The target is a nuclear transport factor 2 family protein from Vulcaniibacterium thermophilum.

Target sequence: MEADAWSLEQALWTGGVETYERTLAPRALTVVPAERGLLDRAATMDAIRSAPRWSRVEMLERRDMRPRADIIVLAYRAEATREDGDAYRAWCSSVYVRERDGWRLALHQQTPLPKP

Starting minibinder: MRRKRKLSRSEKAALRQFLWIMGGAIRSDLRRGKISEEEARRRYEEAMREYEELKRWFEEQSQ

The predicted pose of the binder on its target:
Amino acid sequence: MEADAWSLEQALWTGGVETYERTLAPRALTVVPAERGLLDRAATMDAIRSAPRWSRVEMLERRDMRPRADIIVLAYRAEATREDGDAYRAWCSSVYVRERDGWRLALHQQTPLPKP
Amino acid sequence: MRRKRKLSRSEKAALRQFLWIMGGAIRSDLRRGKISEEEARRRYEEAMREYEELKRWFEEQSQ
């Protein structure tokens, strides 16, 4: 049965390459705060292959909206942790588009937070 | 030169994540033949400068 966008977003934080392959739209983009921080789908997949996955994430202050029936926009603050003790905080946004077999991630962006 | 505060765990994690993501993206372009080894080295140097800038920005946050 179809998973909703929030469930897909959660799975991407902790999931690996197979999760990303099923969830990314064909021309998905990732945006990170760097001069060359616009990643195409292939670069996103390779970045995920090279990075340890998060063991858990909390998605706080969540907002969503549908500007059209086939587009959903998510915004939230992520607080993610790894088993090695890393803890990461970022404001995030995602855009999902509806395809025949479910939602696909078209755009994801993260803005890392400084410690208060 | 001003004194720098100690980075938090989450700031250190953000810096590591930055390097992992940018490193993966550069290696992807190199593997796919989009850039030369020389260009990949330049991009790694650029990413390291940006890492230091992000680190400095975190160190300057007082609250």

Every structure and outcome here is a computed prediction, with no binding measurements behind it.

## Candidate 1

What does R31K do to the starting design?

Prediction: Its rank is essentially unchanged, so the start remains the running best. On the binder's first helix, lysine keeps arginine's salt bridge to the target's Asp46 and still sits near the target's like-charged Arg49. Either positive side chain seems to serve.

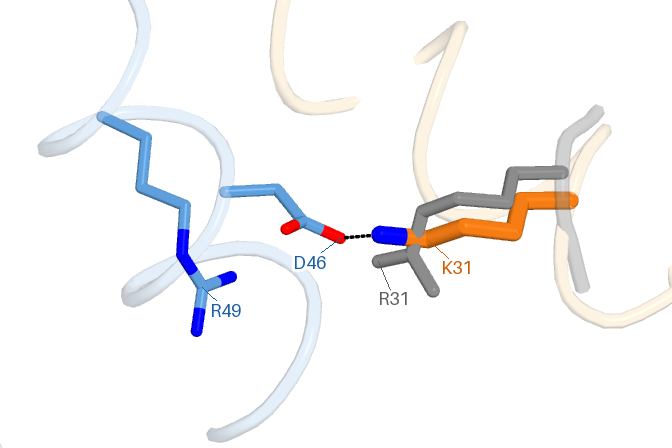
R31K beside the target's Asp46 and Arg49, with the old side chain gray, the new one orange and target residues blue. Here and below, any dashes link polar atoms that lie close in one sampled model; the text counts only contacts that most of the models share.

## Candidate 2

How does R5I fare?

Prediction: It ranks lower, and the binder cannot be placed reliably. The original loop arginine only grazes the target's Lys115, so its contacts do not explain the drop.

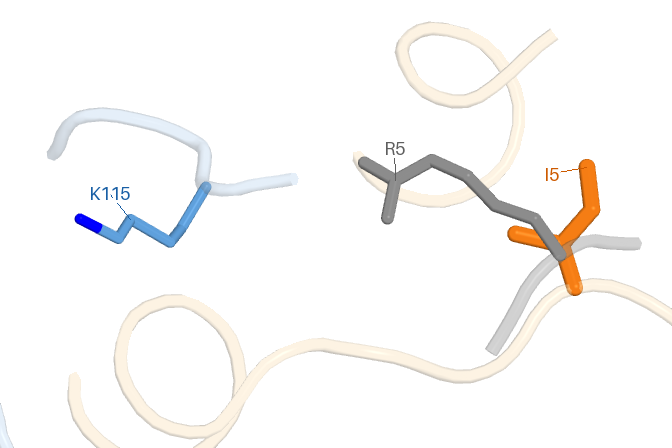
R5I with the target's Lys115.

## Candidate 3

What happens with A14L+R32V?

Prediction: The pair underperforms badly in silico, leaving the binding mode uncertain. In the running best, Ala14 rests against the target's Tyr88, while Arg32 forms a salt bridge with the target's Asp40 and touches its Ala42. Added bulk, lost charge or both could be responsible.

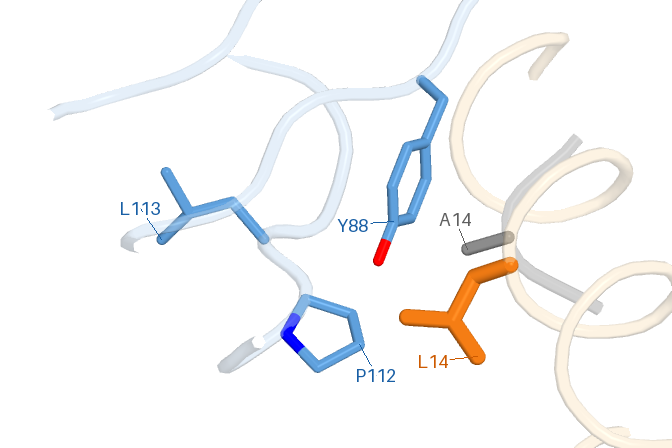
A14L with the target's Tyr88, Pro112 and Leu113.

## Candidate 4

What about R32S?

Prediction: This mutation is predicted to destabilize the complex, and no dependable placement emerges. Serine is short and neutral, so it probably cannot replace arginine's salt bridge to the target's Asp40.

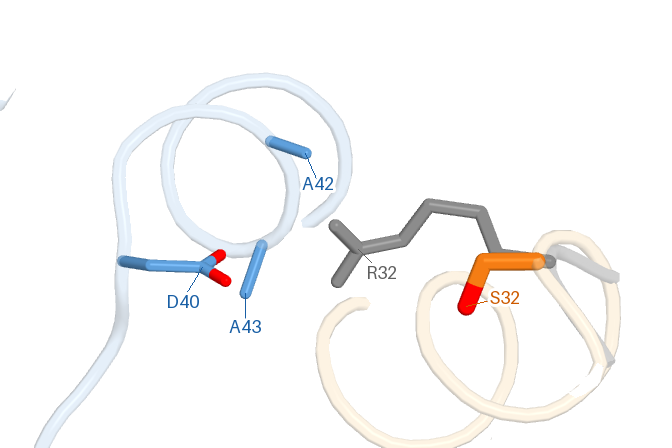
R32S with the target's Asp40, Ala42 and Ala43.

## Candidate 5

Where does S28A+Q63M rank?

Prediction: Lower, with the binder's position unresolved. Its Ser28 lies against the target's Ala43 and hydrogen-bonds to the target's Asp46, whereas its terminal Gln63 only brushes the target's Lys115. Losing the serine hydroxyl is a plausible cause, but the two mutations are not separated.

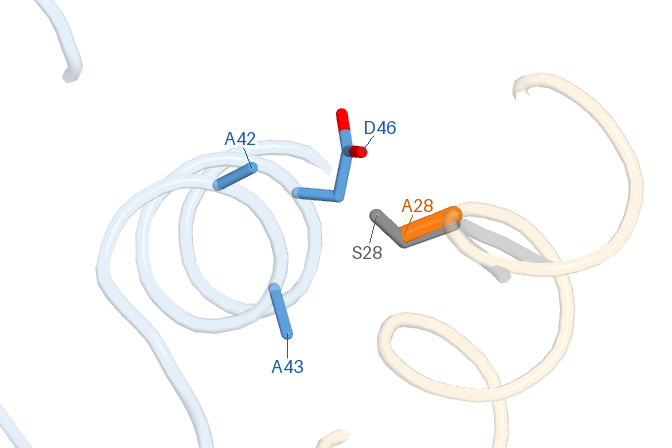
S28A with the target's Ala42, Ala43 and Asp46.

## Candidate 6

How does R32T+E39Q compare?

Prediction: It underperforms in silico and yields no trustworthy arrangement. The mutations remove the charges behind the binder's salt bridges from Arg32 to the target's Asp40 and from Glu39, on the second helix, to the target's Arg36. Either loss may matter.

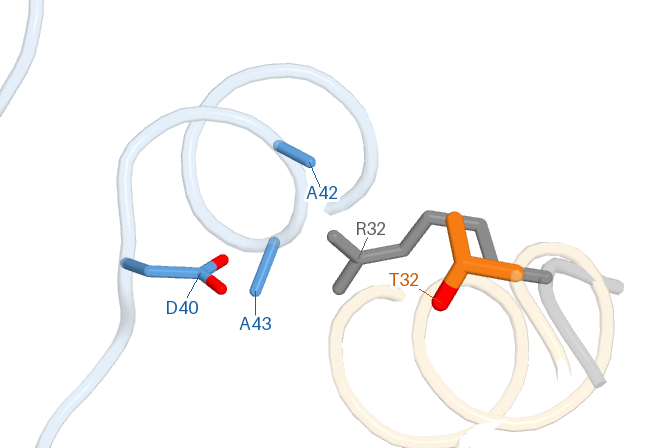
R32T with the target's Asp40, Ala42 and Ala43.

## Candidate 7

What follows from R32H+W57L?

Prediction: The candidate ranks lower, with uncertain docking. Histidine is shorter than the binder's Arg32 and mostly neutral, making it a doubtful partner for the target's Asp40. Leucine also removes the broad ring that the binder's Trp57 lays against the target's Pro114, so neither mutation can be singled out.

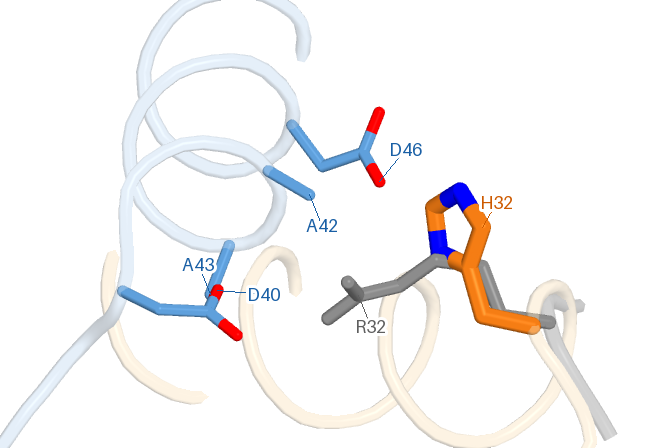
R32H with the target's Asp40, Ala42, Ala43 and Asp46.

## Candidate 8

What is the effect of E46D?

Prediction: It is expected to destabilize the complex, whose geometry becomes unclear. The binder's Glu46 forms a salt bridge with the target's Arg36 and lies against its Glu35 despite their shared charge. Aspartate keeps the charge but is one carbon shorter, which suggests that reach matters.

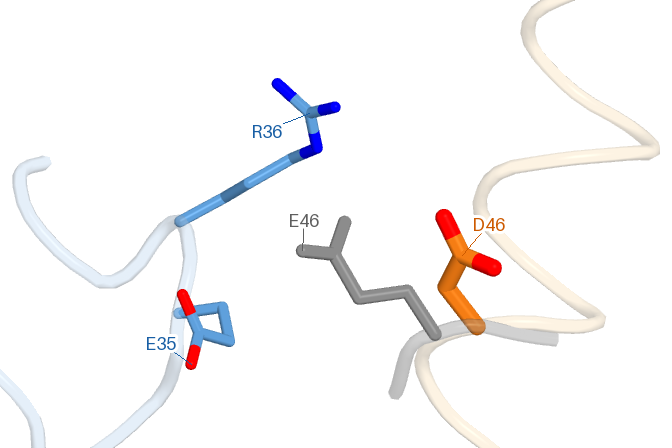
E46D with the target's Glu35 and Arg36.

## Candidate 9

How does E50I perform?

Prediction: It ranks far lower, without a reliable placement. The binder's Glu50 nestles against the target's Ala34 and Glu35 and hydrogen-bonds to the latter's backbone. An isoleucine side chain cannot make that bond, which may outweigh any relief from repulsion between the glutamates.

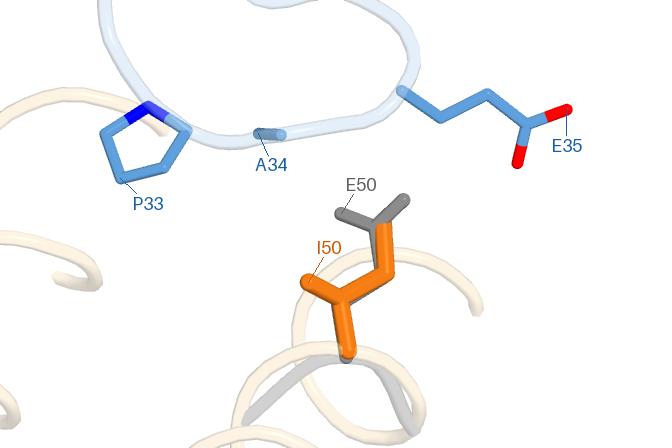
E50I with the target's Pro33, Ala34 and Glu35.

## Candidate 10

What does A14L do alone?

Prediction: It underperforms severely in silico, again leaving the binding mode unresolved. This mutation is therefore enough to produce a drop like that of candidate 3. The binder's first helix probably lies too close to the target's Tyr88 to fit leucine in place of alanine.

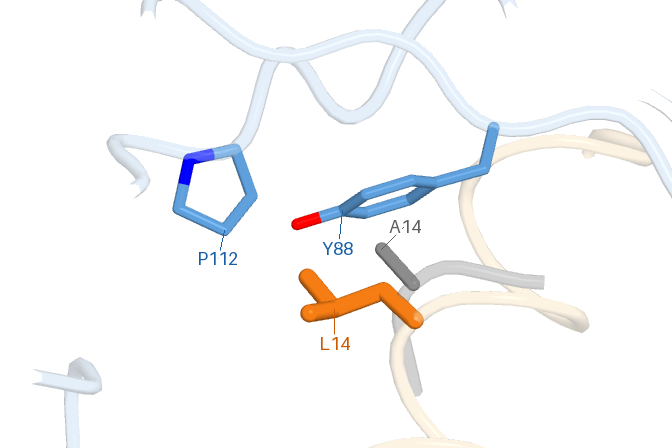
A14L with the target's Tyr88 and Pro112.

## Candidate 11

How does F18H fare?

Prediction: It outperforms the start in silico and becomes the running best. Both rings lie against the target's Ala34, so the contacts do not explain the gain. A smaller, more polar ring may suit this spot on the first helix.

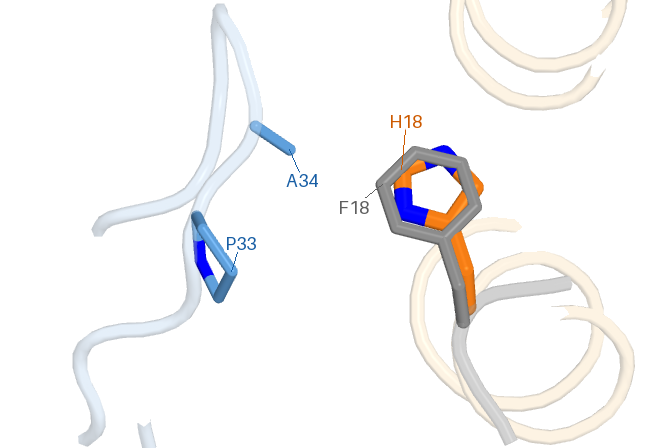
F18H with the target's Pro33 and Ala34.

## Candidate 12

What happens when E11R is added?

Prediction: The complex is predicted to be strongly destabilized, and its arrangement is uncertain. The binder's Glu11 lies along the target's Pro114 and Lys115 and hydrogen-bonds to the lysine's backbone. Arginine probably disrupts that fit while bringing positive charge near the lysine.

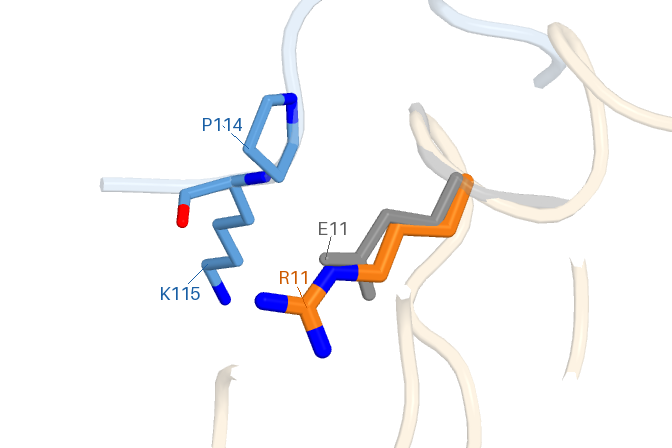
E11R with the target's Pro114 and Lys115.

## Candidate 13

Where does R9K rank?

Prediction: About level with the running best, which stays in place. Either side chain only skims the target's Gly85 and Ala87, which may explain the tolerance. Elsewhere, the binder's Glu50 stops resting against the target's Glu35, at no evident cost.

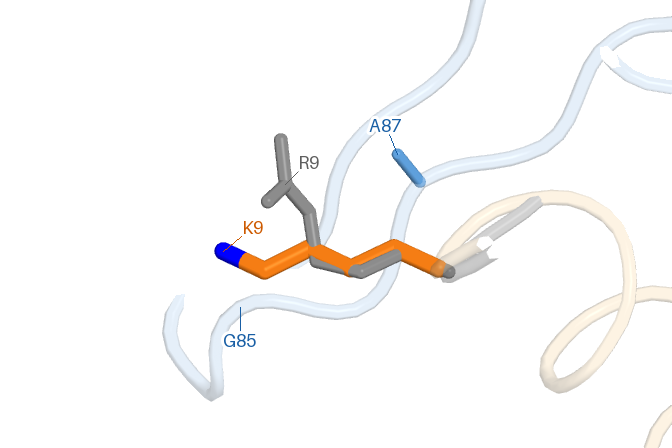
R9K with the target's Gly85 and Ala87.

## Candidate 14

What comes of W57F+Q63F?

Prediction: The pair ranks lower. The binder's Trp57 rests on the target's Pro114, and its Gln63 grazes the target's Lys115 and Pro116, but neither phenylalanine holds a consistent contact. Losing the tryptophan's broad surface is a likely contributor, though it is not tested alone.

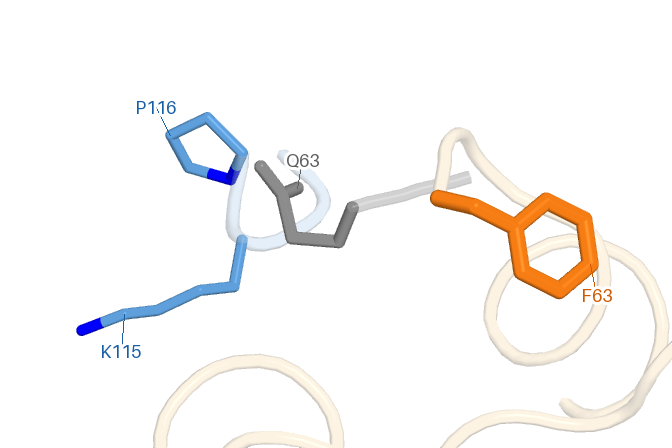
Q63F with the target's Lys115 and Pro116.

## Candidate 15

How does A13L compare?

Prediction: It underperforms in silico. The binder's Ala13 sits against the target's Asp86 and Tyr88, whereas leucine only brushes the target's Arg82 and Asp86. Some contacts form elsewhere, but the binder loses others, including the salt bridge from its Arg16 to the target's Asp86. The larger side chain seems to shift the helix.

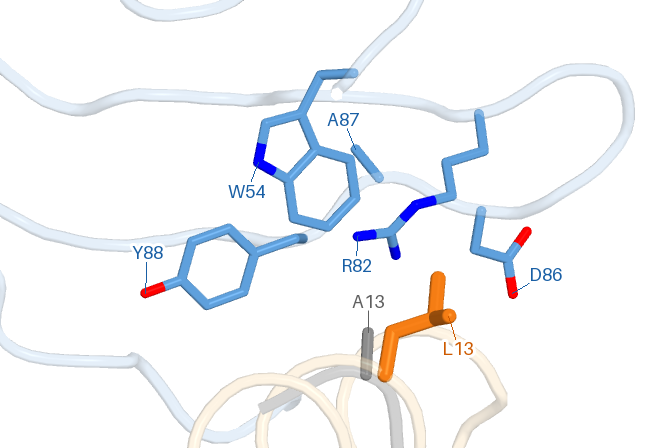
A13L with the target's Trp54, Arg82, Asp86, Ala87 and Tyr88.

## Candidate 16

What does W20Y+D29E do?

Prediction: Together they rank higher, giving a new running best. Like tryptophan, the binder's Tyr20 lies against the target's Ala51 and Pro52, and a backbone hydrogen bond links it to the target's Ser50. The binder's Asp29 has no lasting contact, while Glu29 approaches the target's like-charged Asp40. The binder's His18 also loses touch with the target's Ala34. These changes offer no clear explanation, and neither mutation can take sole credit.

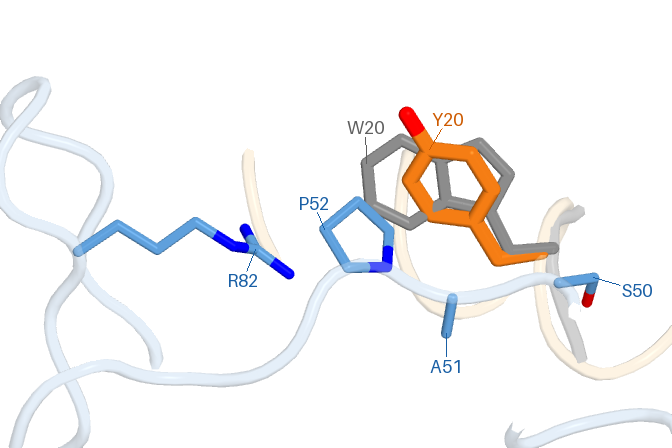
W20Y with the target's Ser50, Ala51, Pro52 and Arg82.

## Candidate 17

What is the effect of R43E?

Prediction: It ranks far lower, and the binder's placement becomes unreliable. Its Arg43 lies against the target's Arg36, so a negative charge might seem attractive. However, arginines can stack despite their charge, and another acid between the binder's Glu39 and Glu46 could unsettle the second helix.

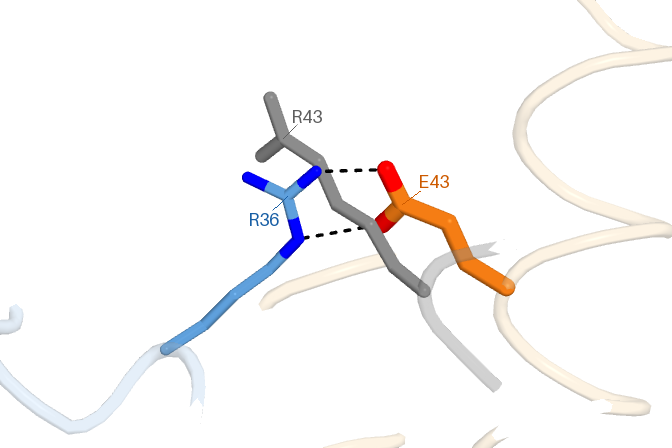
R43E with the target's Arg36.

## Candidate 18

How does E11D perform?

Prediction: It falls far below the running best in silico. Aspartate still touches the target's Pro114 and bonds to the backbone of its Lys115, but no longer lies along that lysine. Nearby contacts rearrange, with the binder's Ser10 leaving the target's Arg89 and its Ala13 leaving the target's Tyr88. Taken with E11R, this suggests that glutamate's particular fit matters, beyond charge alone.

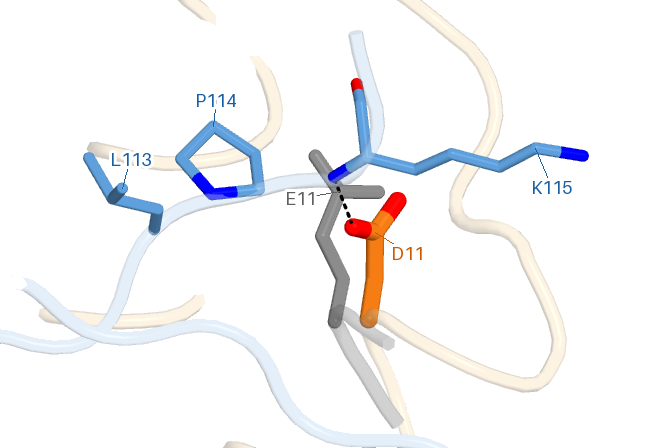
E11D with the target's Leu113, Pro114 and Lys115.

## Candidate 19

What does Y51R bring?

Prediction: It is predicted to stabilize the complex and becomes the running best. Neither side chain at this second-helix position keeps a contact with the target, so any effect is probably indirect. The binder's Glu46 is no longer close in charge contact with the target's Glu35, which may ease repulsion.

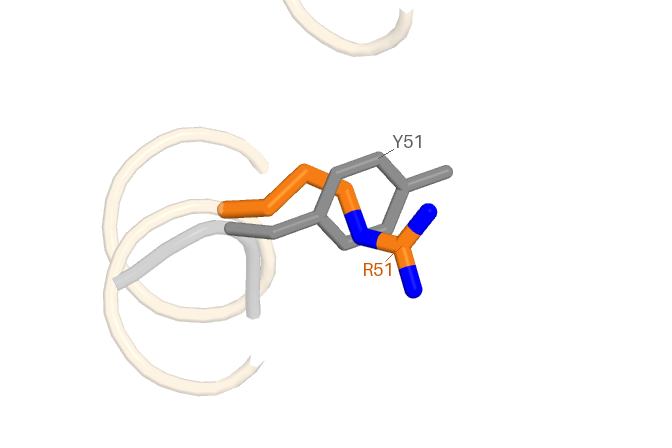
Y51R, with no target residue near enough to draw.

## The overall best

Candidate 19 carries F18H+W20Y+D29E+Y51R. It ranks far higher than the start, and its interface is predicted with confidence.

Final sequence: MRRKRKLSRSEKAALRQHLYIMGGAIRSELRRGKISEEEARRRYEEAMREREELKRWFEEQSQ

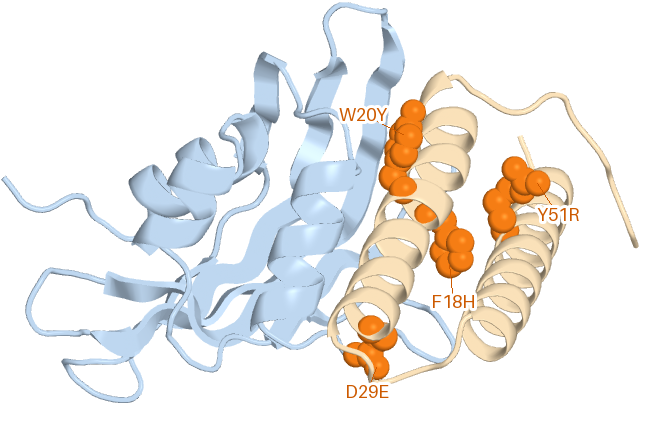
The final complex, with the target pale blue, the binder pale orange and the mutated side chains as orange spheres.

## What this target wants

Along the binder's first helix, the predictions favor glutamate at 11 against the target's Pro114 and Lys115, and small side chains at 13 and 14 against its Tyr88. They also favor positive charges at 31 and 32, facing the target's Asp46 and Asp40. Lysine serves at 31, while every candidate replacing Arg32 ranks lower.

The final model also uses the binder's Tyr20 against the target's Pro52, and its Ser28 to hydrogen-bond to the target's Asp46, though neither is tested alone. The binder's Ile21, Met22 and Ala25, never varied, supply nonpolar contact around the target's Val32, Ala34 and Leu39.

On the second helix, the predictions favor Arg43, Glu46 and Glu50 facing the target's loop from Ala34 to Arg36 and, less certainly, Trp57 against the target's Pro114. The binder's His18 and Arg51 help without lasting target contacts in the final model.

The changes to avoid, according to these predictions, are leucine at binder positions 13 and 14, shortening Glu11 or Glu46, reversing the charge at 11 or 43, and isoleucine at 5 or 50.